# Design review: an antibody Fv against a CRM domain-containing protein

The target is a CRM domain-containing protein from Bacillales.

Target sequence: MLTGPQKRFLRKEAHGLQPIFQVGKGGVNPNMVSQISDALLARELLKVSVLQNCEVPKEEVAEMLSERTGSELVQLIGRTIILYKESHKNKQIELP

Starting Fv, numbered sequentially along each chain: VH: QITLKESGPTLVKPTQTLTLTCTVSGFFGDIKNVHWIRQPPGKALEWLGVIDEDDTKNYNAAFMSRLTITKDNSKNQVVLTMNNMDPVDTATYYCARSSLYTNALLYWGQGTLVTVSS VL: DIQMTQSPSSLSASVGDRVTITCKASQDIGDELAWYQQKPGKAPKLLIYDATQRLTGVPDRFSGSGYGTDFTFTISSLQPEDIATYFCQQAFSFPLTFGQGTKLEIK

Folding the sequences together gives this model.
């Protein structure tokens, strides 16, 4: 859904962010999806880290989070997932 | 685990229509980002086209006059139709799925060899 | 269409050697390049996406680098099971296009 320019813009916006969620051995669960969804509503752009003890491949974690939160997958670099979702309530980011 | 498997005829006569079916399983939601690629014996891969979640299609211009890609989410199937087959179309045909992030092809079917000859 | 020029077309190396394969795009594709391994009679297997990102389960000896038009794939210490043909693919725009491949053999 994101265009190349939109992805590059969001990656630049994300440079200073720290991961605020960690996916560990238990993988992705409904409570985590709910917490990430609330954070997206507040922040629009956030990072999630996939811990080394996570048994689910990081690529699958990224797709699961994007689909279940209704967010866009901006980047998967190393074990860090960057998600974006426009918040009509707390709009902060204007995409190019 | 996402899996893809191609099925269809292995021998087609010149001028006939090829129909191949890709059965997809292990994915979340509707069928998305399924590509068709072929490989003539001993040659490079050739991308044919893609169908995404909302039925948007992109075809390789070299094939688009005789190529149709459709899907049926209820059957977990993506169908390739290629008209007016010629011996130069002899190749192994693959279906593959890209990620939601990149057009790299993460998941591949095993492939099916289609021979076009009299 | 974006053309992908891969070199060398074939390569012979010994177990333990460092192997390097290059791929050049006919236009700037940023980091949107993938590397595949294909063994005889098998489908390609993705190793590297976004020029440098190793797919889960791919051994650390496989790596990629580059940005723009010039890309490099490296096997740091060749193993017997690495005998295969390796392809690059640009993921930037349709039609997706592939390099011609590099056949890697053990001396």

Every structure and outcome here is predicted, and none comes from a measurement.

## 1. Light-chain Phe92Glu

The starting Fv is the first reference. Its light-chain Phe92, in CDR-L3, has no steady contact with the target. With glutamate there, the candidate is a better predicted binder and becomes the reference.

Glu92 forms a salt bridge with target Arg8, while heavy-chain Leu106 loses its packing against target Glu59. Pairing an acid with the arginine probably accounts for the gain.

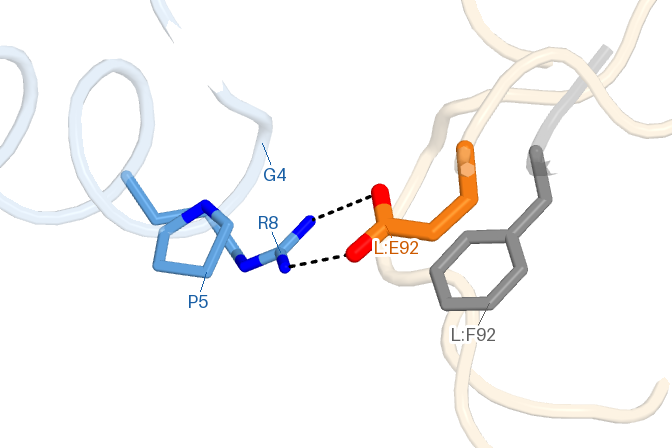
Light-chain Phe92Glu beside target Gly4, Pro5 and Arg8, with the old side chain gray, the new one orange and target residues blue. Here and below, any dashes link polar atoms that lie close in one sampled model; only those that persist from model to model count as bonds in the text.

## 2. Light-chain Gly30Tyr

Light-chain Gly30, in CDR-L1, only grazes target Arg8. Mutating it to tyrosine brings a predicted gain, and the mutation is carried forward.

Tyr30 lies against Arg8. An aromatic ring offers a broad surface to arginine's long side chain and flat charged tip, which likely supplies packing that glycine cannot.

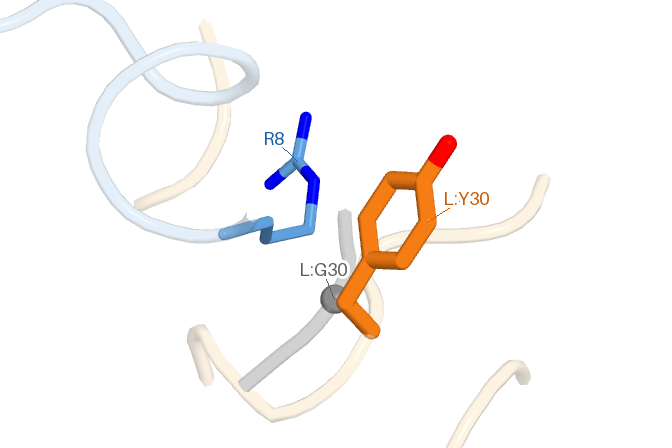
Light-chain Gly30Tyr beside target Arg8.

## 3. Light-chain Tyr30Val

Valine replaces the light-chain Tyr30 ring that rests on target Arg8. The candidate comes out behind in the prediction, so tyrosine stays.

Valine still contacts Arg8, so merely reaching the arginine seems insufficient. A small, branched side chain probably covers it less well than a ring.

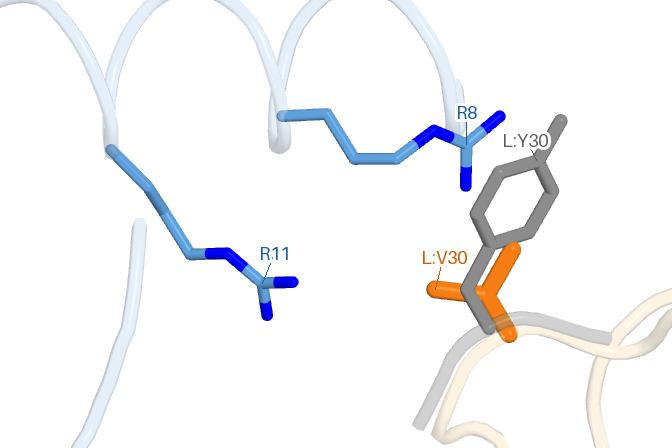
Light-chain Tyr30Val with target Arg8 and Arg11.

## 4. Heavy-chain Ser99Gly

Heavy-chain Ser99, in CDR-H3, makes only glancing contact with target Met1 and Glu63. Glycine leaves predicted binding about level, and the reference keeps serine.

Gly99 is just as marginal, suggesting that the serine hydroxyl contributes little. Heavy-chain Leu100 picks up contact with target Leu73, to no evident benefit.

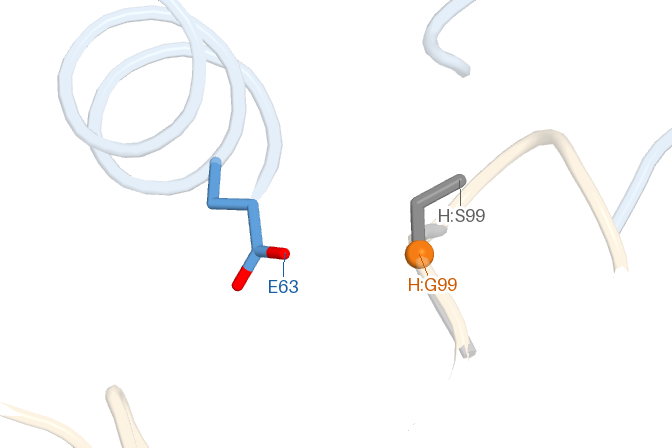
Heavy-chain Ser99Gly near target Glu63.

## 5. Light-chain Tyr30Phe

This mutation removes the hydroxyl from light-chain Tyr30, the packing partner of target Arg8. The prediction is essentially unchanged, and the reference stands.

Phe30 rests on Arg8 too. Together with the valine result, this points to the ring as the useful part of tyrosine.

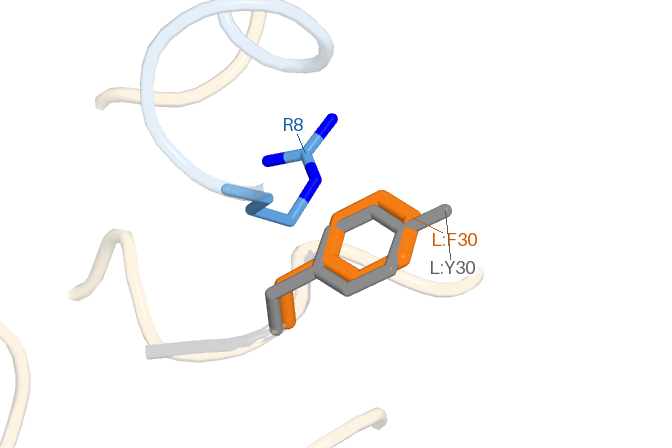
Light-chain Tyr30Phe beside target Arg8.

## 6. Heavy-chain Arg97His

Heavy-chain Arg97, in CDR-H3, forms a salt bridge with target Glu63. The histidine candidate is a poorer predicted binder and is set aside.

His97 reaches Glu63 with a hydrogen bond in place of the salt bridge. Shorter and mostly uncharged at neutral pH, histidine is probably a weaker match for this acidic helix.

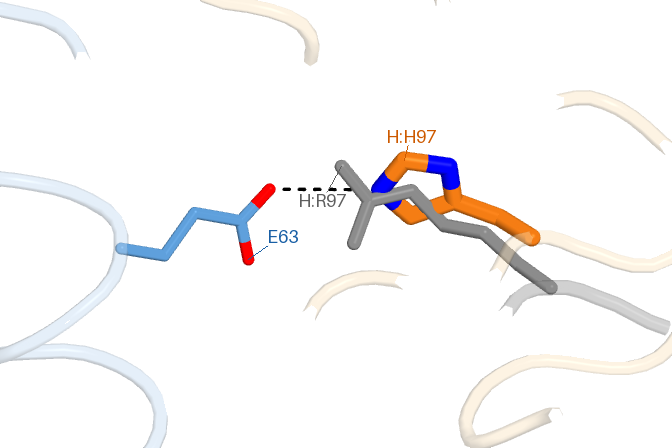
Heavy-chain Arg97His with target Glu63.

## 7. Heavy-chain Tyr107Val

At the end of CDR-H3, heavy-chain Tyr107 just brushes target Glu60. Changing it to valine gives a predicted loss, and tyrosine is retained.

Val107 has no consistent target contact, but losing so faint an interaction hardly explains the result. The ring may help support the loop.

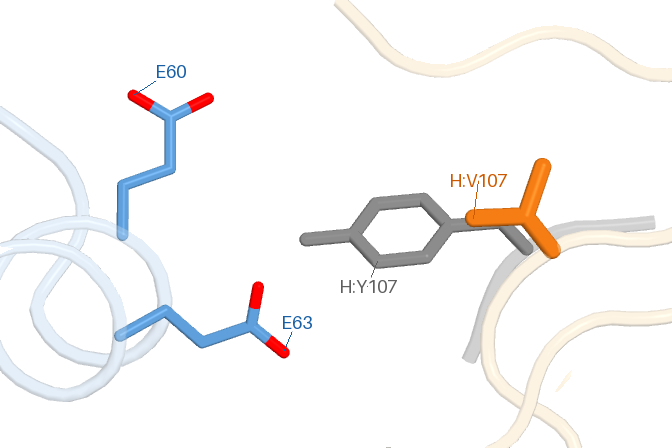
Heavy-chain Tyr107Val with target Glu60 and Glu63.

## 8. Heavy-chain Tyr101Trp and Leu106Phe

Two CDR-H3 residues grow together: heavy-chain Tyr101 becomes tryptophan and Leu106 becomes phenylalanine. In the reference, Tyr101 hydrogen-bonds through its backbone to target Lys7 and lies against target Leu73, Gln75 and Leu76, while Leu106 is back in contact with target Glu59. The candidate comes out far ahead in the prediction and becomes the reference.

Trp101 keeps the Lys7 bond and the contacts with both leucines, trading Gln75 for Glu59. Phe106 also rests on Glu59. Nearby, heavy-chain Arg97 adds a salt bridge to target Glu67, and the heavy-chain Leu100 backbone gains a hydrogen bond to target Glu63. The larger rings may seat the whole loop more snugly, although neither mutation can be credited separately.

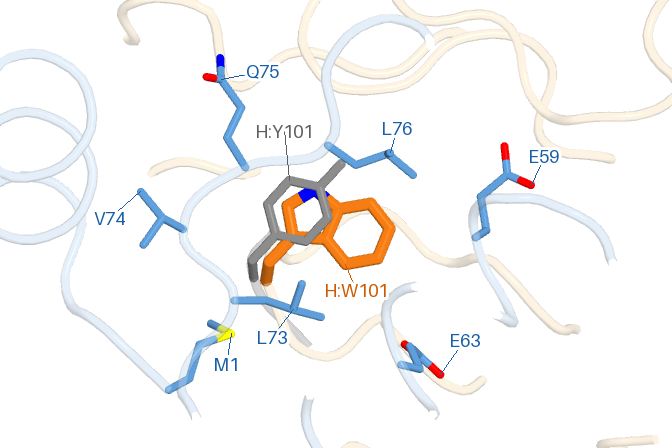
Heavy-chain Tyr101Trp among target residues including Glu59, Leu73, Gln75 and Leu76.

## 9. Light-chain Tyr30Phe with the altered CDR-H3

Light-chain Tyr30 still lies against target Arg8 in the new reference, and phenylalanine again replaces it. The two are roughly tied in the prediction, so tyrosine remains.

Phe30 preserves the packing, and the hydroxyl appears dispensable in this background too.

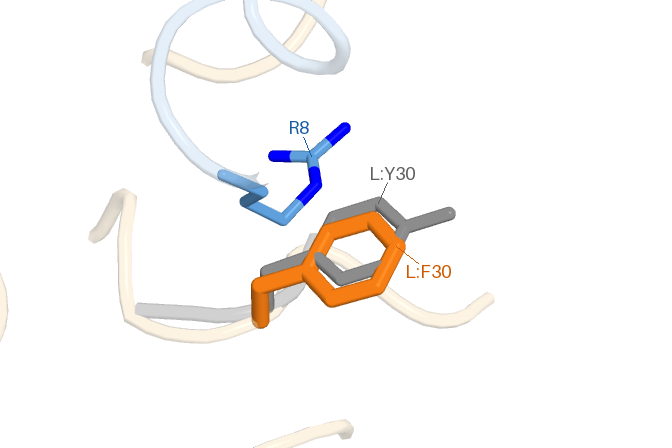
Light-chain Tyr30Phe next to target Arg8.

## 10. Light-chain Leu55Gly

Light-chain Leu55, in CDR-L2, sits against target Glu59. Cutting it back to glycine causes a large predicted loss, and the reference holds.

Gly55 only skims target Lys58 and Glu59. Light-chain Tyr49 also stops packing against Glu59, and heavy-chain Arg97 loses its bridge to target Glu67. Heavy-chain Phe28 trades target Arg68 for Met64, while heavy-chain Glu53 comes close to the like-charged Glu67. Such scattered changes suggest that the leucine helps position the Fv as well as covering Glu59.

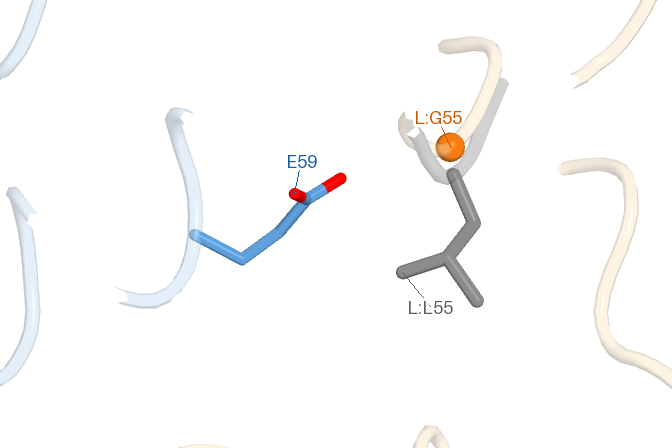
Light-chain Leu55Gly beside target Glu59.

## 11. Heavy-chain Arg97Lys

Heavy-chain Arg97 now bridges both target Glu63 and Glu67. Lysine in its place makes a poorer predicted binder and is not adopted.

Lys97 forms neither bridge and scarcely reaches Glu63. Heavy-chain Phe28 loses target Arg68, while heavy-chain Leu100 gains target Leu73. Positive charge alone seems inadequate: arginine's reach and forked tip probably provide a geometry that neither lysine nor histidine matches.

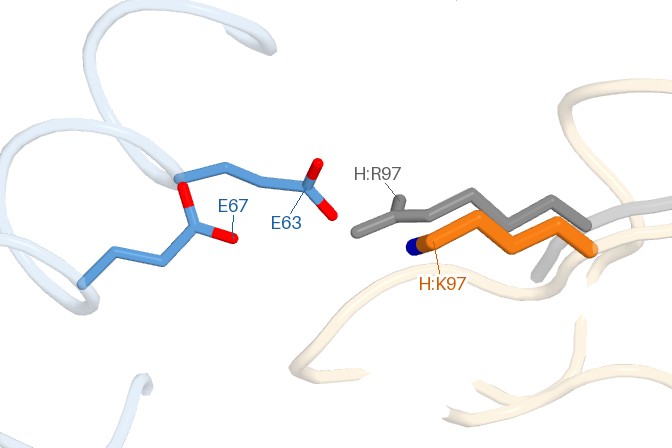
Heavy-chain Arg97Lys with target Glu63 and Glu67.

## 12. Light-chain Arg54Tyr

Light-chain Arg54, in CDR-L2, hydrogen-bonds to target Lys58 through its backbone. With tyrosine here, the candidate falls far behind in the prediction, and arginine stays.

The backbone bond survives, so the local contact does not explain the loss. Elsewhere, light-chain Tyr49 loses its packing against target Glu59, and heavy-chain Arg97 its bridge to target Glu67. Heavy-chain Phe28 shifts from target Arg68 to Met64, and heavy-chain Leu100 meets target Leu73. Arg54 may support the loop's shape or offer favorable charge near an acidic surface.

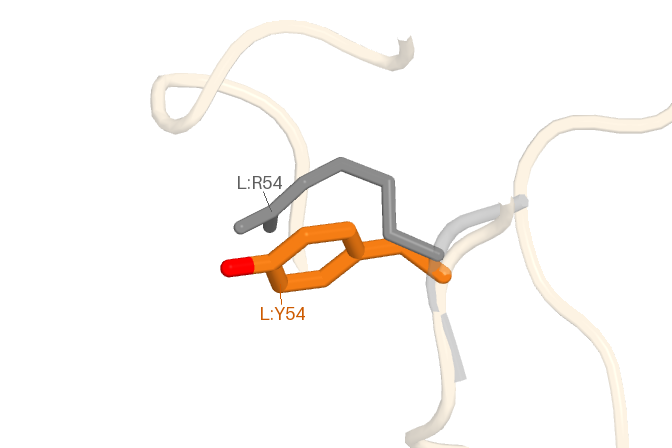
Light-chain Arg54Tyr, with no target residue near enough to be drawn.

## 13. Heavy-chain Leu100His

Heavy-chain Leu100, in CDR-H3, lies across target Glu63 and Glu67 and makes a backbone hydrogen bond to Glu63. Histidine yields a far poorer predicted binder, leaving the reference in place.

His100 still touches Glu63, but the hydrogen bond and the Glu67 contact disappear, as does heavy-chain Phe28's contact with target Arg68. Leucine likely fits the glutamates' nonpolar stems better than a flat, polar ring does.

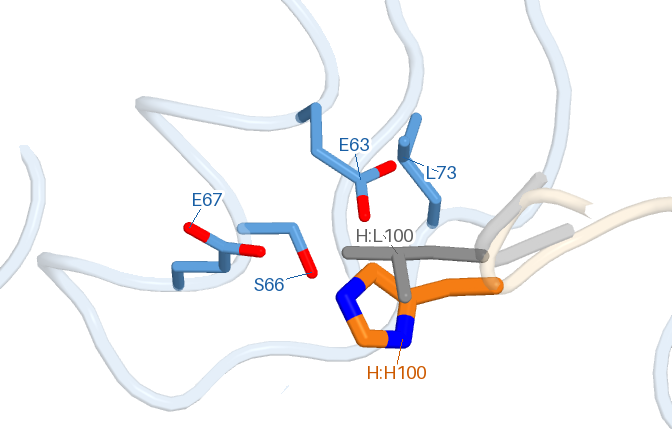
Heavy-chain Leu100His with target Glu63, Ser66, Glu67 and Leu73.

## 14. Light-chain Gln53Ala and Thr56Ile

In CDR-L2, light-chain Gln53 becomes alanine and Thr56 becomes isoleucine. Gln53 contacts target Ile77 and hydrogen-bonds to the backbone of target Gly78. Thr56 rests on target Pro57 and hydrogen-bonds to target Lys58 and Glu59, with another bond from its backbone to Glu59. The predicted loss is large, and neither mutation is kept.

Ala53 has no steady contact, and Ile56 retains only Pro57. Heavy-chain Phe106 and light-chain Leu55 both lose Glu59, and light-chain Arg54 loses its bond to Lys58. Removing the polar groups probably unmoors the loop, though each mutation's share is unknown.

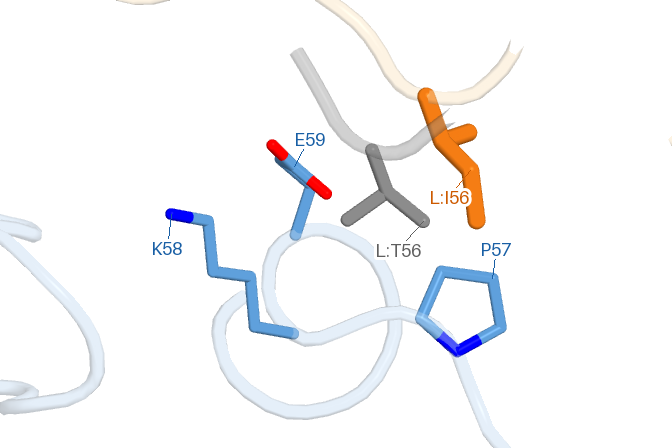
Light-chain Thr56Ile with target Pro57, Lys58 and Glu59.

## 15. Heavy-chain Leu100His and Trp101Arg

Histidine replaces heavy-chain Leu100, which contacts target Glu63 and Glu67, and arginine replaces heavy-chain Trp101, which contacts target Lys7, Glu59, Leu73 and Leu76. The pair comes out far behind in the prediction and is dropped.

His100 exchanges the leucine's contacts for a hydrogen bond to target Ser66. Arg101 keeps the backbone bond to Lys7 and lies along target Leu73, Val74 and Gln75, but brings positive charge close to target Lys7 and Arg11. Repulsion is plausible, yet Leu100His alone gives a large predicted loss, so the arginine's effect is uncertain.

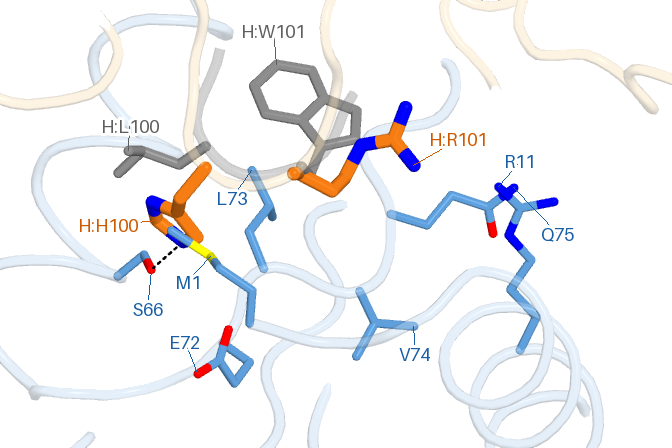
Heavy-chain Leu100His and Trp101Arg among target residues including Arg11, Ser66, Leu73, Val74 and Gln75.

## 16. Heavy-chain Lys32Pro

Heavy-chain Lys32, in CDR-H1, forms a salt bridge with target Glu67. A predicted loss follows its mutation to proline, so lysine is kept.

Pro32 makes no stable target contact, and heavy-chain Arg97 also loses its bridge to Glu67. Heavy-chain Phe28 leaves target Arg68, while heavy-chain Leu100 and Trp101 gain target Leu73 and Glu63, respectively. The two missing bridges probably outweigh the added packing, and proline may also distort the loop.

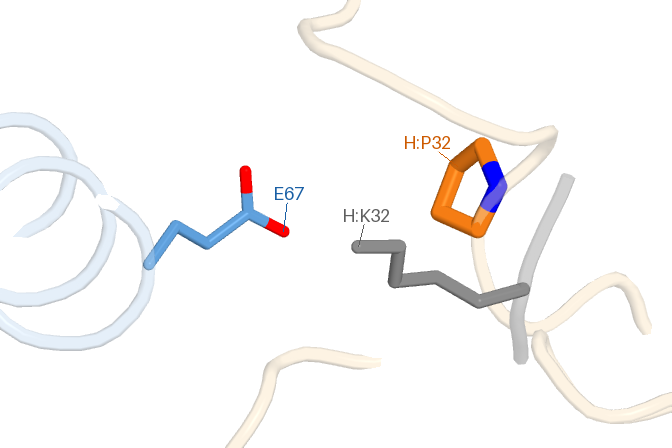
Heavy-chain Lys32Pro near target Glu67.

## 17. Light-chain Tyr30Gly

Light-chain Tyr30, lying against target Arg8, reverts to the starting glycine. This candidate is a poorer predicted binder, and the reference is unchanged.

Gly30 hardly touches Arg8, and heavy-chain Arg97 loses its bridge to target Glu67. The result fits the other variants at light-chain position 30, where a ring appears to be what counts.

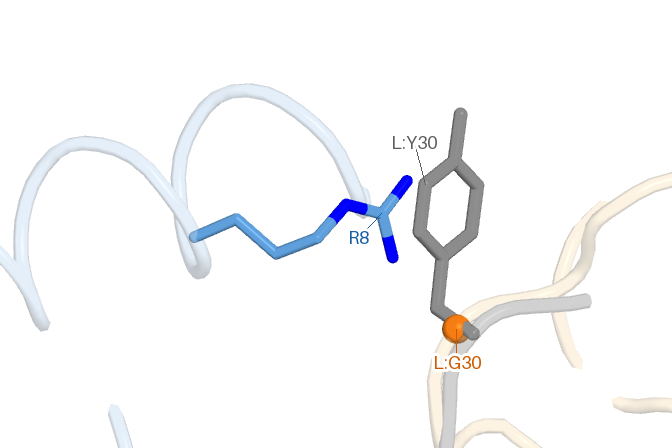
Light-chain Tyr30Gly beside target Arg8.

## The best design and what the target wants

Candidate 8 is the best overall and a far better predicted binder than the starting Fv, with a confidently modelled interface. It carries light-chain Gly30Tyr and Phe92Glu with heavy-chain Tyr101Trp and Leu106Phe.

Final sequence: VH: QITLKESGPTLVKPTQTLTLTCTVSGFFGDIKNVHWIRQPPGKALEWLGVIDEDDTKNYNAAFMSRLTITKDNSKNQVVLTMNNMDPVDTATYYCARSSLWTNALFYWGQGTLVTVSS VL: DIQMTQSPSSLSASVGDRVTITCKASQDIYDELAWYQQKPGKAPKLLIYDATQRLTGVPDRFSGSGYGTDFTFTISSLQPEDIATYFCQQAESFPLTFGQGTKLEIK

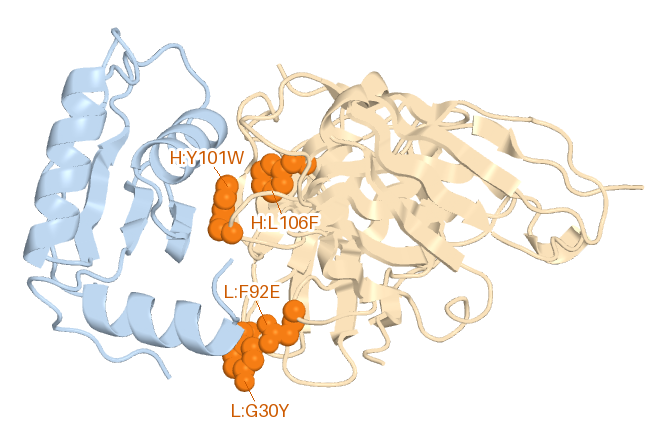
The whole final complex, with the target pale blue, the binder pale orange and side chains that differ from the start as orange spheres.

At the target's basic helix, the predictions favor acids and an aromatic ring. Light-chain Glu92 pairs with target Arg8, which is also covered by tyrosine or phenylalanine at light-chain position 30. Light-chain Asp31 and Glu32 bridge target Arg11 and Lys7, respectively, though neither is varied here.

At the acidic helix bearing target Glu63 and Glu67, they favor heavy-chain Arg97 and Lys32 for salt bridges, with Leu100 for nonpolar packing. The large rings of heavy-chain Trp101 and Phe106 are favored as a pair, together covering target Glu59, Leu73 and Leu76.

Around target Pro57 to Glu59 and Ile77 to Gly78, the predictions favor leaving light-chain CDR-L2 intact: Leu55 for packing, Gln53 and Thr56 jointly for hydrogen bonds, and Arg54 for less clear reasons. Every candidate altering this loop shows a large predicted loss. The predictions also argue against glycine or valine at light-chain position 30 and, in the heavy chain, against proline at 32, histidine or lysine at 97, histidine at 100 and valine at 107.